The target is an NFACT RNA-binding domain-containing protein from Chlorovirus, or possibly one domain of it. Its site combines a helical face, bearing aromatic and aliphatic side chains, with neighboring strands and loops from both ends of the chain.

Target sequence: MKTINFNGYTIVAGQNARENDMLTLQSSGNDMWFHVENIPGSHVILKDAVEVTKDVINYAAFIAASMSKGKGNVNVIYTNIYNVEKRKFSKPGEVFVESYQHVSINLK

The starting design is a helical minibinder of 75 residues: SIYDSLSDDELQETLEQMAAEIVAKLLQEGPDDVMQSGFQMAKDSIEELQVEDPMDARMLAVKVLGIVMQKLAQQ

This is the structural model for those sequences.
């Protein structure tokens, strides 16, 4: 797992499907989940995302985009961890997300 | 490689120096997308360290970007 501190927040990223599942299962409360849309990539958790600014959200999204298969302009989705569901027959690292927001990240 | 010869403290000092130089360039150039421009500058700076693992190089560039954004917020 990779851990980065930014503006008093802790951001944690999984490096494989097992770590991604551990992050999803261990995250709770006001944690915020980030992932690239429709592309393989790490699950990124912004811990205790209370009163977060746009800069913090953008930076966590940059981490998610940077740890993905995406190139150039990448859409990153994010939502509170309560909106992220691991279902009984999910594959390793696979989750279900019904409600989320987008941010566009340019990796060029 | 330069990266392999740096202690942890020397690496942190190098990242801080890179970030300070990037902040100066960003303030002078005034790009529309500060975070994207800062990230590109961070990647270019990190290339000079000759980091062997591409993921390690990318994560160092992300760390430099984080320092850049913190310094800009203090302006």
């Amino acid at each position: 797992m990779k851990t980065i501190n930014f503006n008093g927040y802790t951001i944690v990223a999984g490096q494989n499907a097992r770590e991604n599942d551990m992050l999803t299962l261990q995250s709770s409360g006001n944690d915020m989940w980030f992932h690239v849309e429709n592309i393989p990539g790490s699950h990124v958790i912004l811990k205790d995302a209370v009163e977060v600014t746009k800069d913090v959200i953008n930076y966590a999204a940059f981490i998610a985009a940077s740890m993905s298969k995406g190139k150039g302009n990448v859409n990153v989705i994010y939502t509170n961890i309560y909106n992220v569901e691991k279902r009984k027959f999910s594959k390793p690292g696979e989750v279900f997300v019904e409600s989320y927001q987008h941010v566009s990240i340019n990796l060029k | 490689s330069i990266y392999d010869s740096l202690s942890d403290d020397e690496l942190q000092e190098t990242l801080e120096q890179m970030a300070a130089e990037i902040v100066a360039k960003l303030l002078q150039e005034g790009p529309d997308d500060v975070m994207q421009s800062g990230f590109q500058m961070a990647k270019d700076s990190i290339e000079e360290l000759q980091v062997e693992d591409p993921m390690d190089a990318r994560m160092l560039a992300v760390k430099v970007l984080g320092i850049v954004m913190q310094k800009l917020a203090q302006q």

The binder meets this site with its second and third helices. All structures and shifts in binding described here come from computation, and none has been checked by experiment. Each variant is compared with the baseline, the best design so far, and its substitutions carry forward only if it is favored. Substitutions are always in the binder, and target residues are marked as such.

## Variant 1: Q70->V

Q70, on helix 3, rests against target F6. The calculation is indifferent to valine here. V70 touches the same ring, which suggests that a small nonpolar side chain can do glutamine's job.

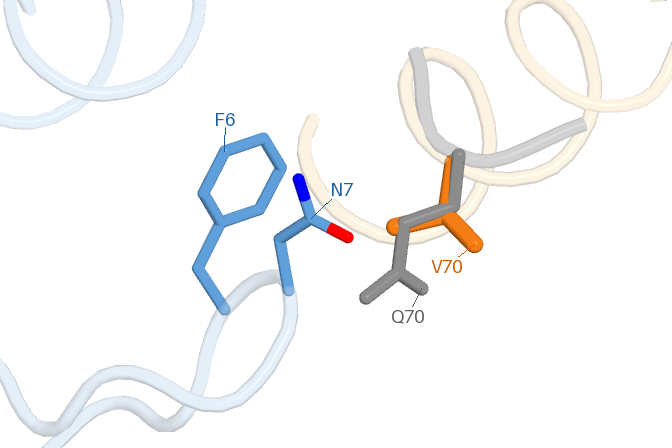
Q70->V, with the old side chain in gray, the new one in orange and target F6 and N7 in blue. The close-ups each come from a single predicted structure, whose polar contacts are dashed; the text goes by what most predictions agree on, which may be fewer bonds.

## Variant 2: M55->V/R58->V

On helix 3, M55 touches target M67, while R58 lies against target S66 and hydrogen-bonds to its backbone. The pair is strongly disfavored. No reliable complex emerges. Valine may be too short for these contacts, and it suits helices poorly, but neither substitution can be singled out.

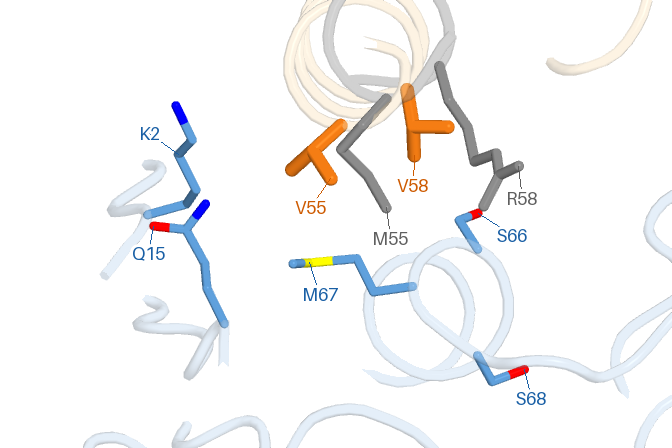
M55->V/R58->V near target Q15, S66, M67 and S68.

## Variant 3: Q36->L

Q36, on helix 2, contacts target N106 and hydrogen-bonds to the backbone of target K108. The calculation disfavors leucine. L36 keeps the first contact, but its side chain cannot form a hydrogen bond, a loss that may outweigh the contacts gained elsewhere.

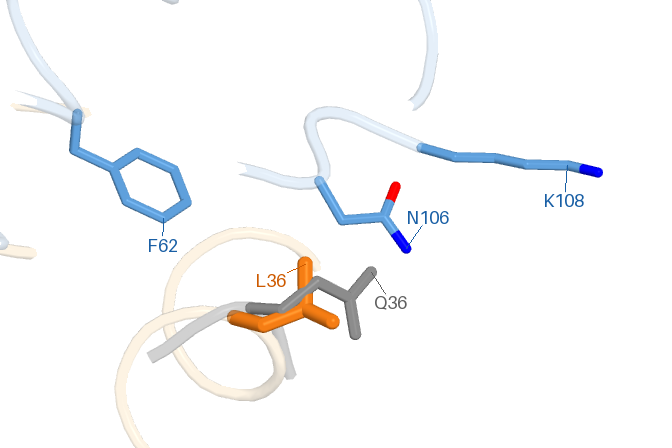
Q36->L beside target F62, N106 and K108.

## Variant 4: R58->S/G66->M

R58 bonds to the backbone of target S66, and G66, further along helix 3, only grazes target F6 and Y59. This variant is heavily disfavored. The binder cannot be placed with confidence. Lost reach at 58 and crowding at 66 are both plausible causes.

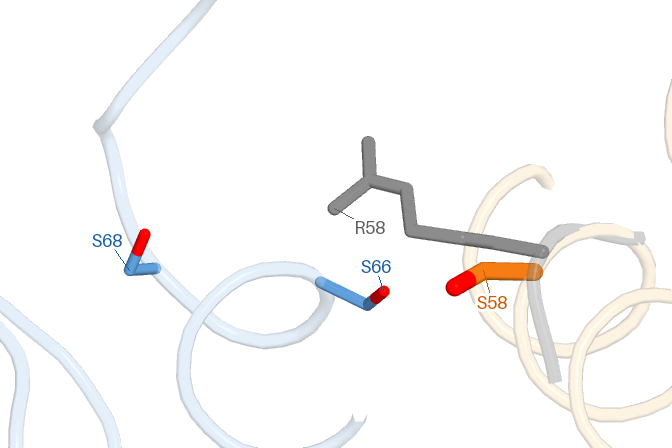
R58->S near target S66 and S68, with the variant overlaid on the baseline pose.

## Variant 5: Q70->E

Glutamate preserves the shape of Q70, which leans on target F6, and adds a negative charge. It is favored and enters the baseline. E70 keeps the ring contact and adds a hydrogen bond to the backbone of target N7, plausibly because a carboxylate is a good acceptor for a backbone NH. Binder M35 also reaches target D55, and binder K43 bonds to the backbone of target K108.

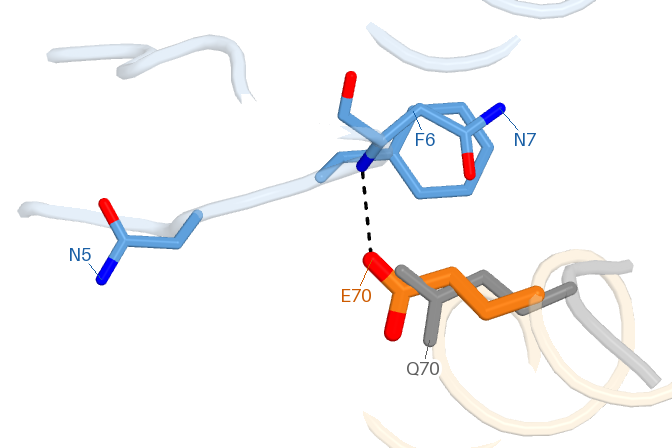
Q70->E beside target N5, F6 and N7.

## Variant 6: R58->S

Serine now replaces R58, the hydrogen-bond partner of the target S66 backbone, with no accompanying change. The calculation strongly disfavors it. S58 still touches that residue but loses the bond, and binder K43 loses its bond to target K108. Serine is probably too short to bridge the gap.

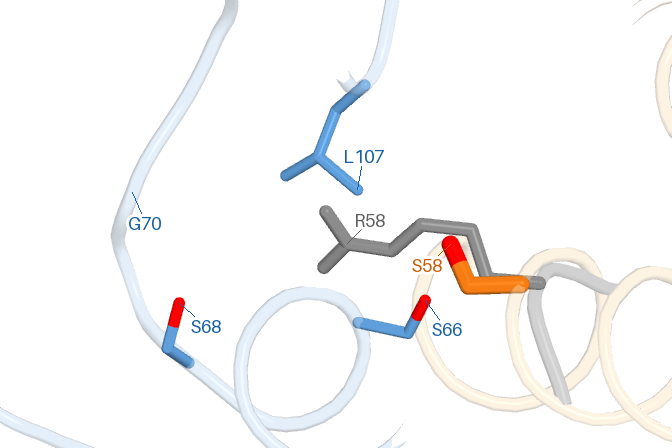
R58->S with target S66, S68, G70 and L107.

## Variant 7: F39->P/L65->R

F39 on helix 2 and L65 on helix 3 both press on target F62, and F39 also meets target L107. The combination is disfavored by a wide margin and yields no dependable pose. Proline may disrupt the helix, while arginine would bring charge into a nonpolar patch. Either could be responsible.

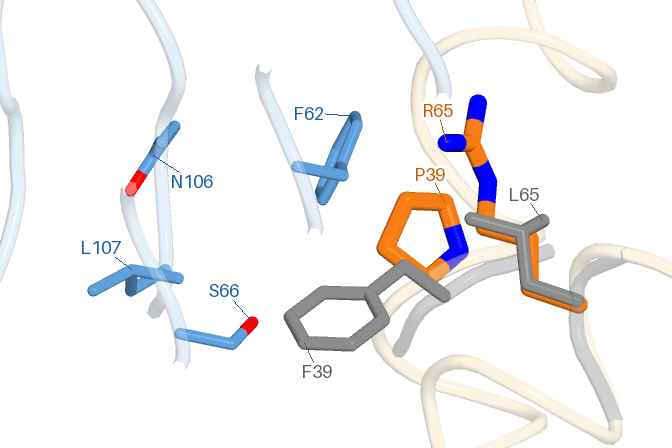
F39->P/L65->R overlaid on the baseline pose, near target F62 and L107.

## Variant 8: E70->K

This substitution reverses the charge of E70, which touches target F6 and bonds to the target N7 backbone. Lysine is disfavored. K70 holds no lasting contact with the target, perhaps because its ammonium group cannot accept the hydrogen bond and offers nothing in its place.

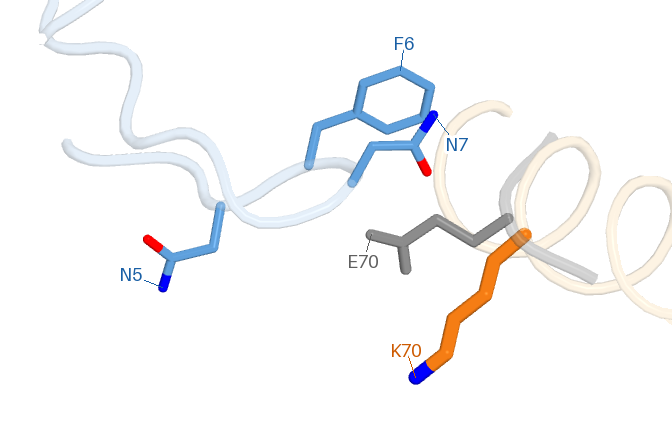
E70->K near target N5, F6 and N7.

## Variant 9: M35->F/V62->L

M35, on helix 2, contacts target D55, N58 and F62. V62, on helix 3, touches target Y59 and bonds to it through the binder backbone. The calculation favors the pair, which becomes the baseline.

F35 adds target Y59 to its contacts, while L62 keeps the backbone bond and now lies against target I63 and S66. Binder D56 gains a salt bridge to target K2, and binder M59 reaches target K2 and I4. Broader packing may explain the gain, though this comparison cannot divide the credit.

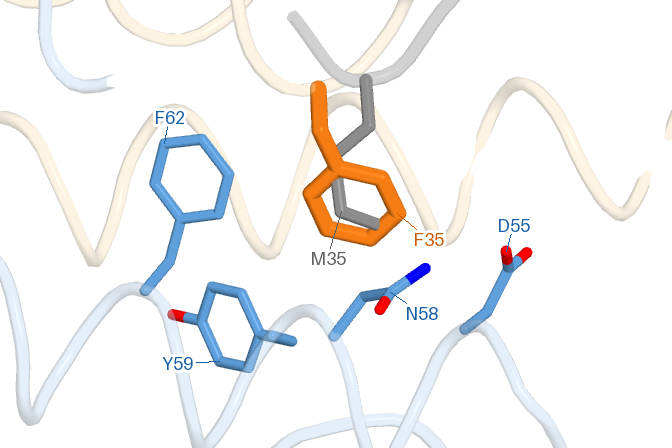
M35->F among target D55, N58, Y59 and F62.

## Variant 10: F39->L/Q40->M

F39 sits against target F62 and L107, whereas its neighbor Q40 merely brushes target L107 and K108. These substitutions are strongly disfavored. The binder shifts, L39 retains only target F62, and M40 finds no stable partner. Binder F35 also loses target F62. The ring at 39 may help seat helix 2, but its effect is not isolated.

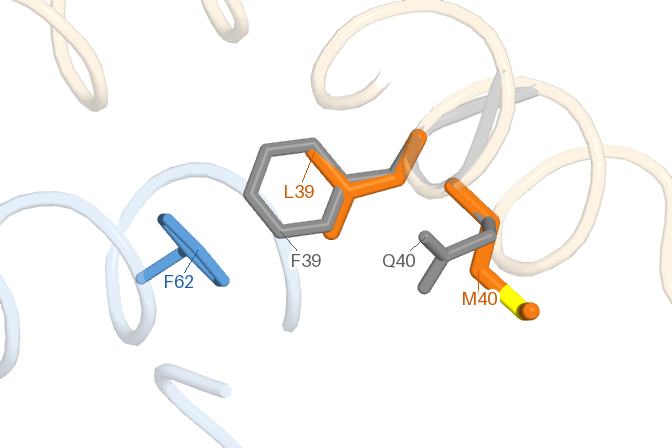
F39->L/Q40->M near target F62, with the old binder overlaid on the new pose.

## Variant 11: R58->F

R58 both touches target S66 and bonds to its backbone. The calculation disfavors an aromatic replacement. F58 lies against target S66 and M67 but has no side-chain donor, and several helix 2 contacts disappear. Extra nonpolar contact seems a poor exchange for a polar tip here.

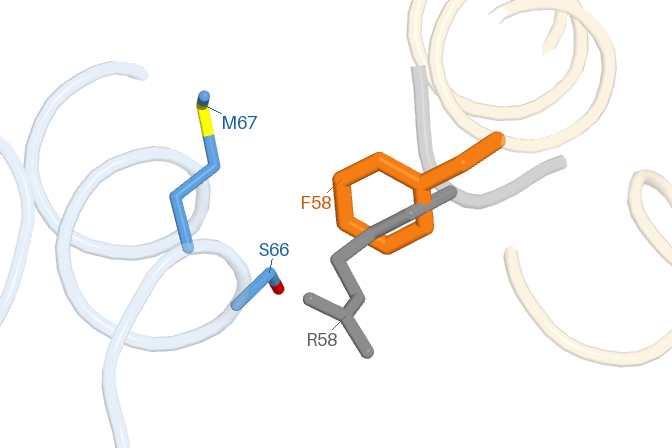
R58->F beside target S66 and M67.

## Variant 12: E70->K

Lysine again replaces E70 at target F6 and N7, now in a baseline carrying F35 and L62. This time it is strongly disfavored. K70 only skims those target residues, and the backbone bond is gone. Packing also rearranges around binder F39 and L62, though the contacts do not clearly explain the larger penalty.

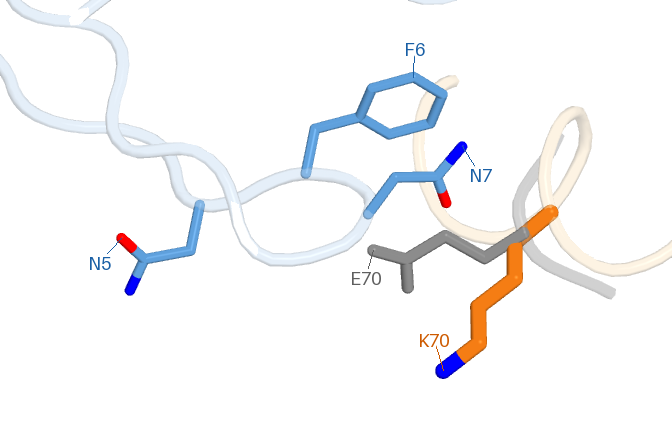
E70->K with target N5, F6 and N7.

## Variant 13: F35->M

F35, which contacts target D55, N58, Y59 and F62, returns to methionine. The reversal is favored and carried forward. M35 keeps all those partners except D55, while binder L62 gains target I4 and other contacts are traded. A flexible chain may fit more easily than a rigid ring. Since this design differs from variant 5 only by V62->L, the leucine appears to account for the gain in variant 9.

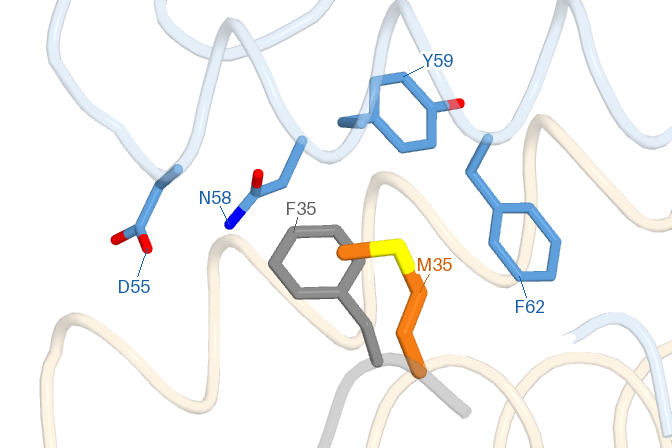
F35->M among target D55, N58, Y59 and F62.

## Variant 14: M35->I/E70->M

M35 spans target N58, Y59 and F62, and E70 engages target F6 and N7. The calculation disfavors this pair. I35 reaches only target F62, while M70 touches both of glutamate's partners without the hydrogen bond. Reduced coverage at 35 and the missing bond at 70 could each contribute.

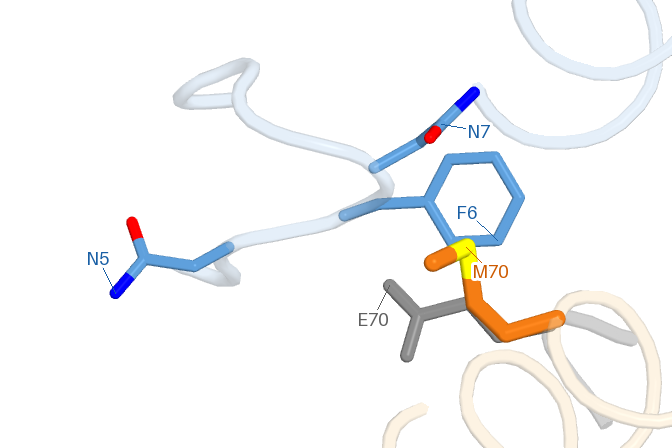
E70->M beside target N5, F6 and N7.

## Variant 15: G66->Y

G66 has no side chain and makes only glancing contact with target F6 and Y59. Tyrosine is heavily disfavored, and no trustworthy bound arrangement results. Helix 3 probably passes too close to the target to leave room for a ring, a reading consistent with variant 4.

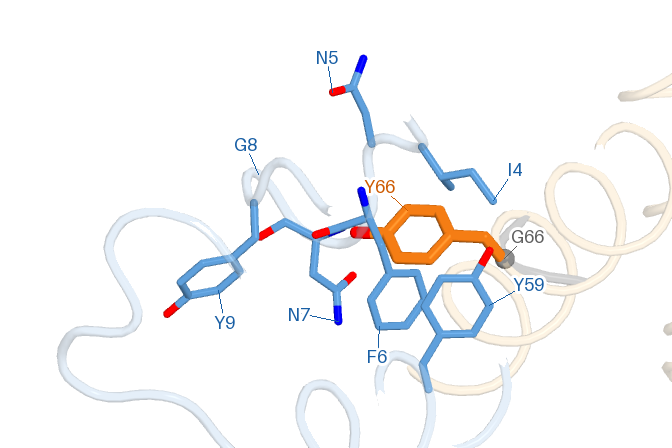
G66->Y overlaid on the baseline pose, near target I4, F6, Y9 and Y59.

## Variant 16: R58->K/M59->V

In the current baseline, R58 only brushes target S66 and M67, while M59 contacts target K2, I4 and M67. The calculation favors the double substitution, and both changes join the baseline. K58 restores packing and the backbone hydrogen bond at target S66. V59 keeps target K2 and I4 but releases M67. Lysine may place its donor better in this pose, or the smaller valine may let the helix settle.

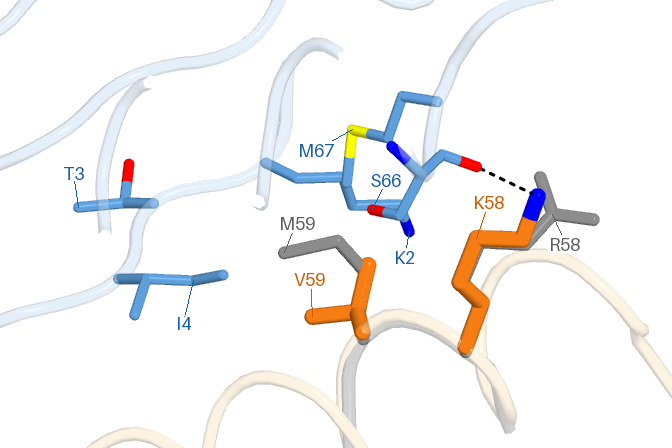
R58->K/M59->V with target K2, I4, S66 and M67.

## Variant 17: E48->Q

E48, on helix 2, has no persistent contact with the target. Removing its charge is neither favored nor disfavored, so glutamate stays. Q48 is equally unengaged, as expected for a position outside the interface.

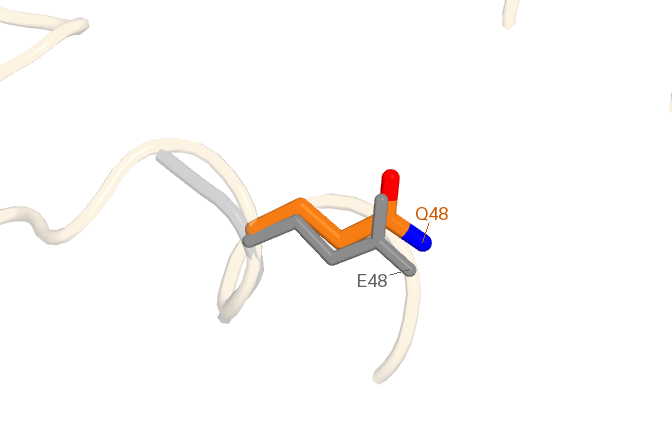
E48->Q, with no target residue close enough to draw.

## Variant 18: D33->G/E70->R

D33, in a binder loop, grazes target N106, while E70 meets target F6 and the N7 backbone. The variant is disfavored. G33 has no regular partner, and R70 scarcely reaches target N7. The lysine results point toward positive charge at 70 as a cause, although a more flexible loop could also matter.

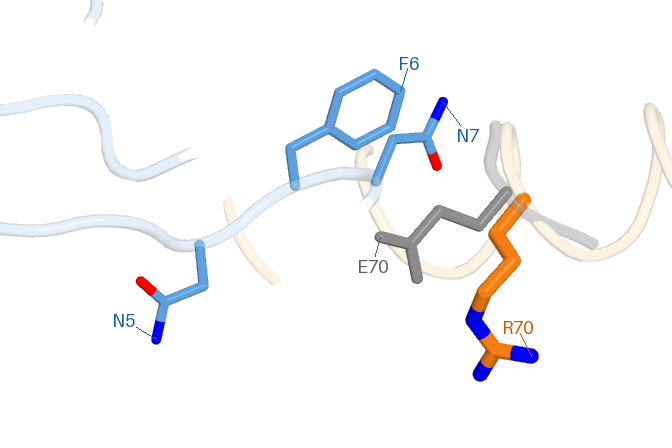
E70->R near target N5, F6 and N7.

## Variant 19: E70->L

Leucine replaces E70, which rests on target F6 and bonds to the target N7 backbone. The calculation rates the two about equally, and E70 remains. L70 lies against both target residues, while binder Q36 gains target N106 and binder M55 gains target M67. Packing can apparently compensate for the hydrogen bond.

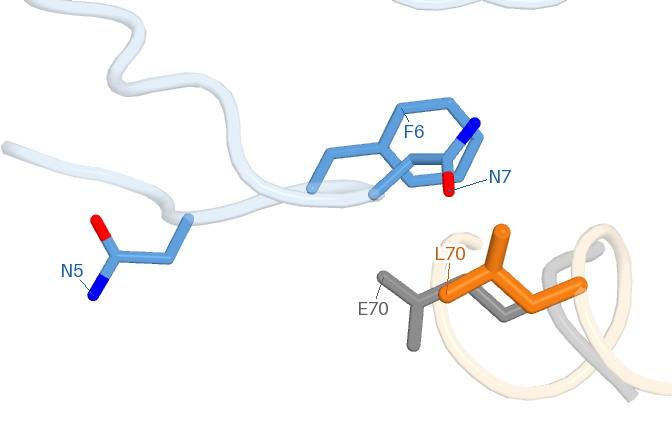
E70->L beside target N5, F6 and N7.

## The resulting design

The best design overall is variant 16: SIYDSLSDDELQETLEQMAAEIVAKLLQEGPDDVMQSGFQMAKDSIEELQVEDPMDAKVLALKVLGIVMEKLAQQ

It carries R58->K/M59->V/V62->L/Q70->E. The calculation strongly favors it over the starting design and predicts its interface with confidence.

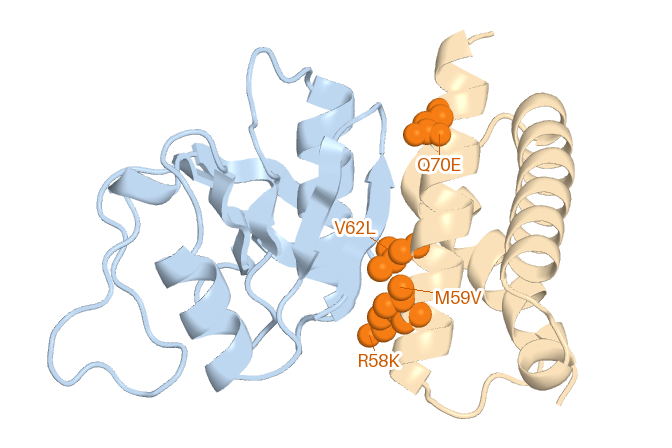
The final complex, with the target in pale blue, the binder in pale orange and side chains that differ from the start as orange spheres.

## What this target wants

The predictions favor a nonpolar center, with binder M35, F39, L62 and L65 gathered around target Y59, F62 and I63. Methionine is preferred to phenylalanine at 35, and leucine to valine at 62. An aromatic residue at 39 and an aliphatic one at 65 look worth keeping, although both were changed only alongside other positions. Nearby, binder V59 covers target I4, and binder M69 covers target F6.

Around this center, the predictions favor glutamine at 36 and a long hydrogen-bond donor at 58 that can reach the target S66 backbone, with lysine beside V59 ranking best. Binder D56 supplies a modelled salt bridge to target K2. At 70, glutamate bonds to the target N7 backbone, and leucine does about as well, apparently through packing.

They weigh against bulk at 66, positive charge at 70, short or nonpolar side chains at 58, and the combination of proline at 39 with arginine at 65.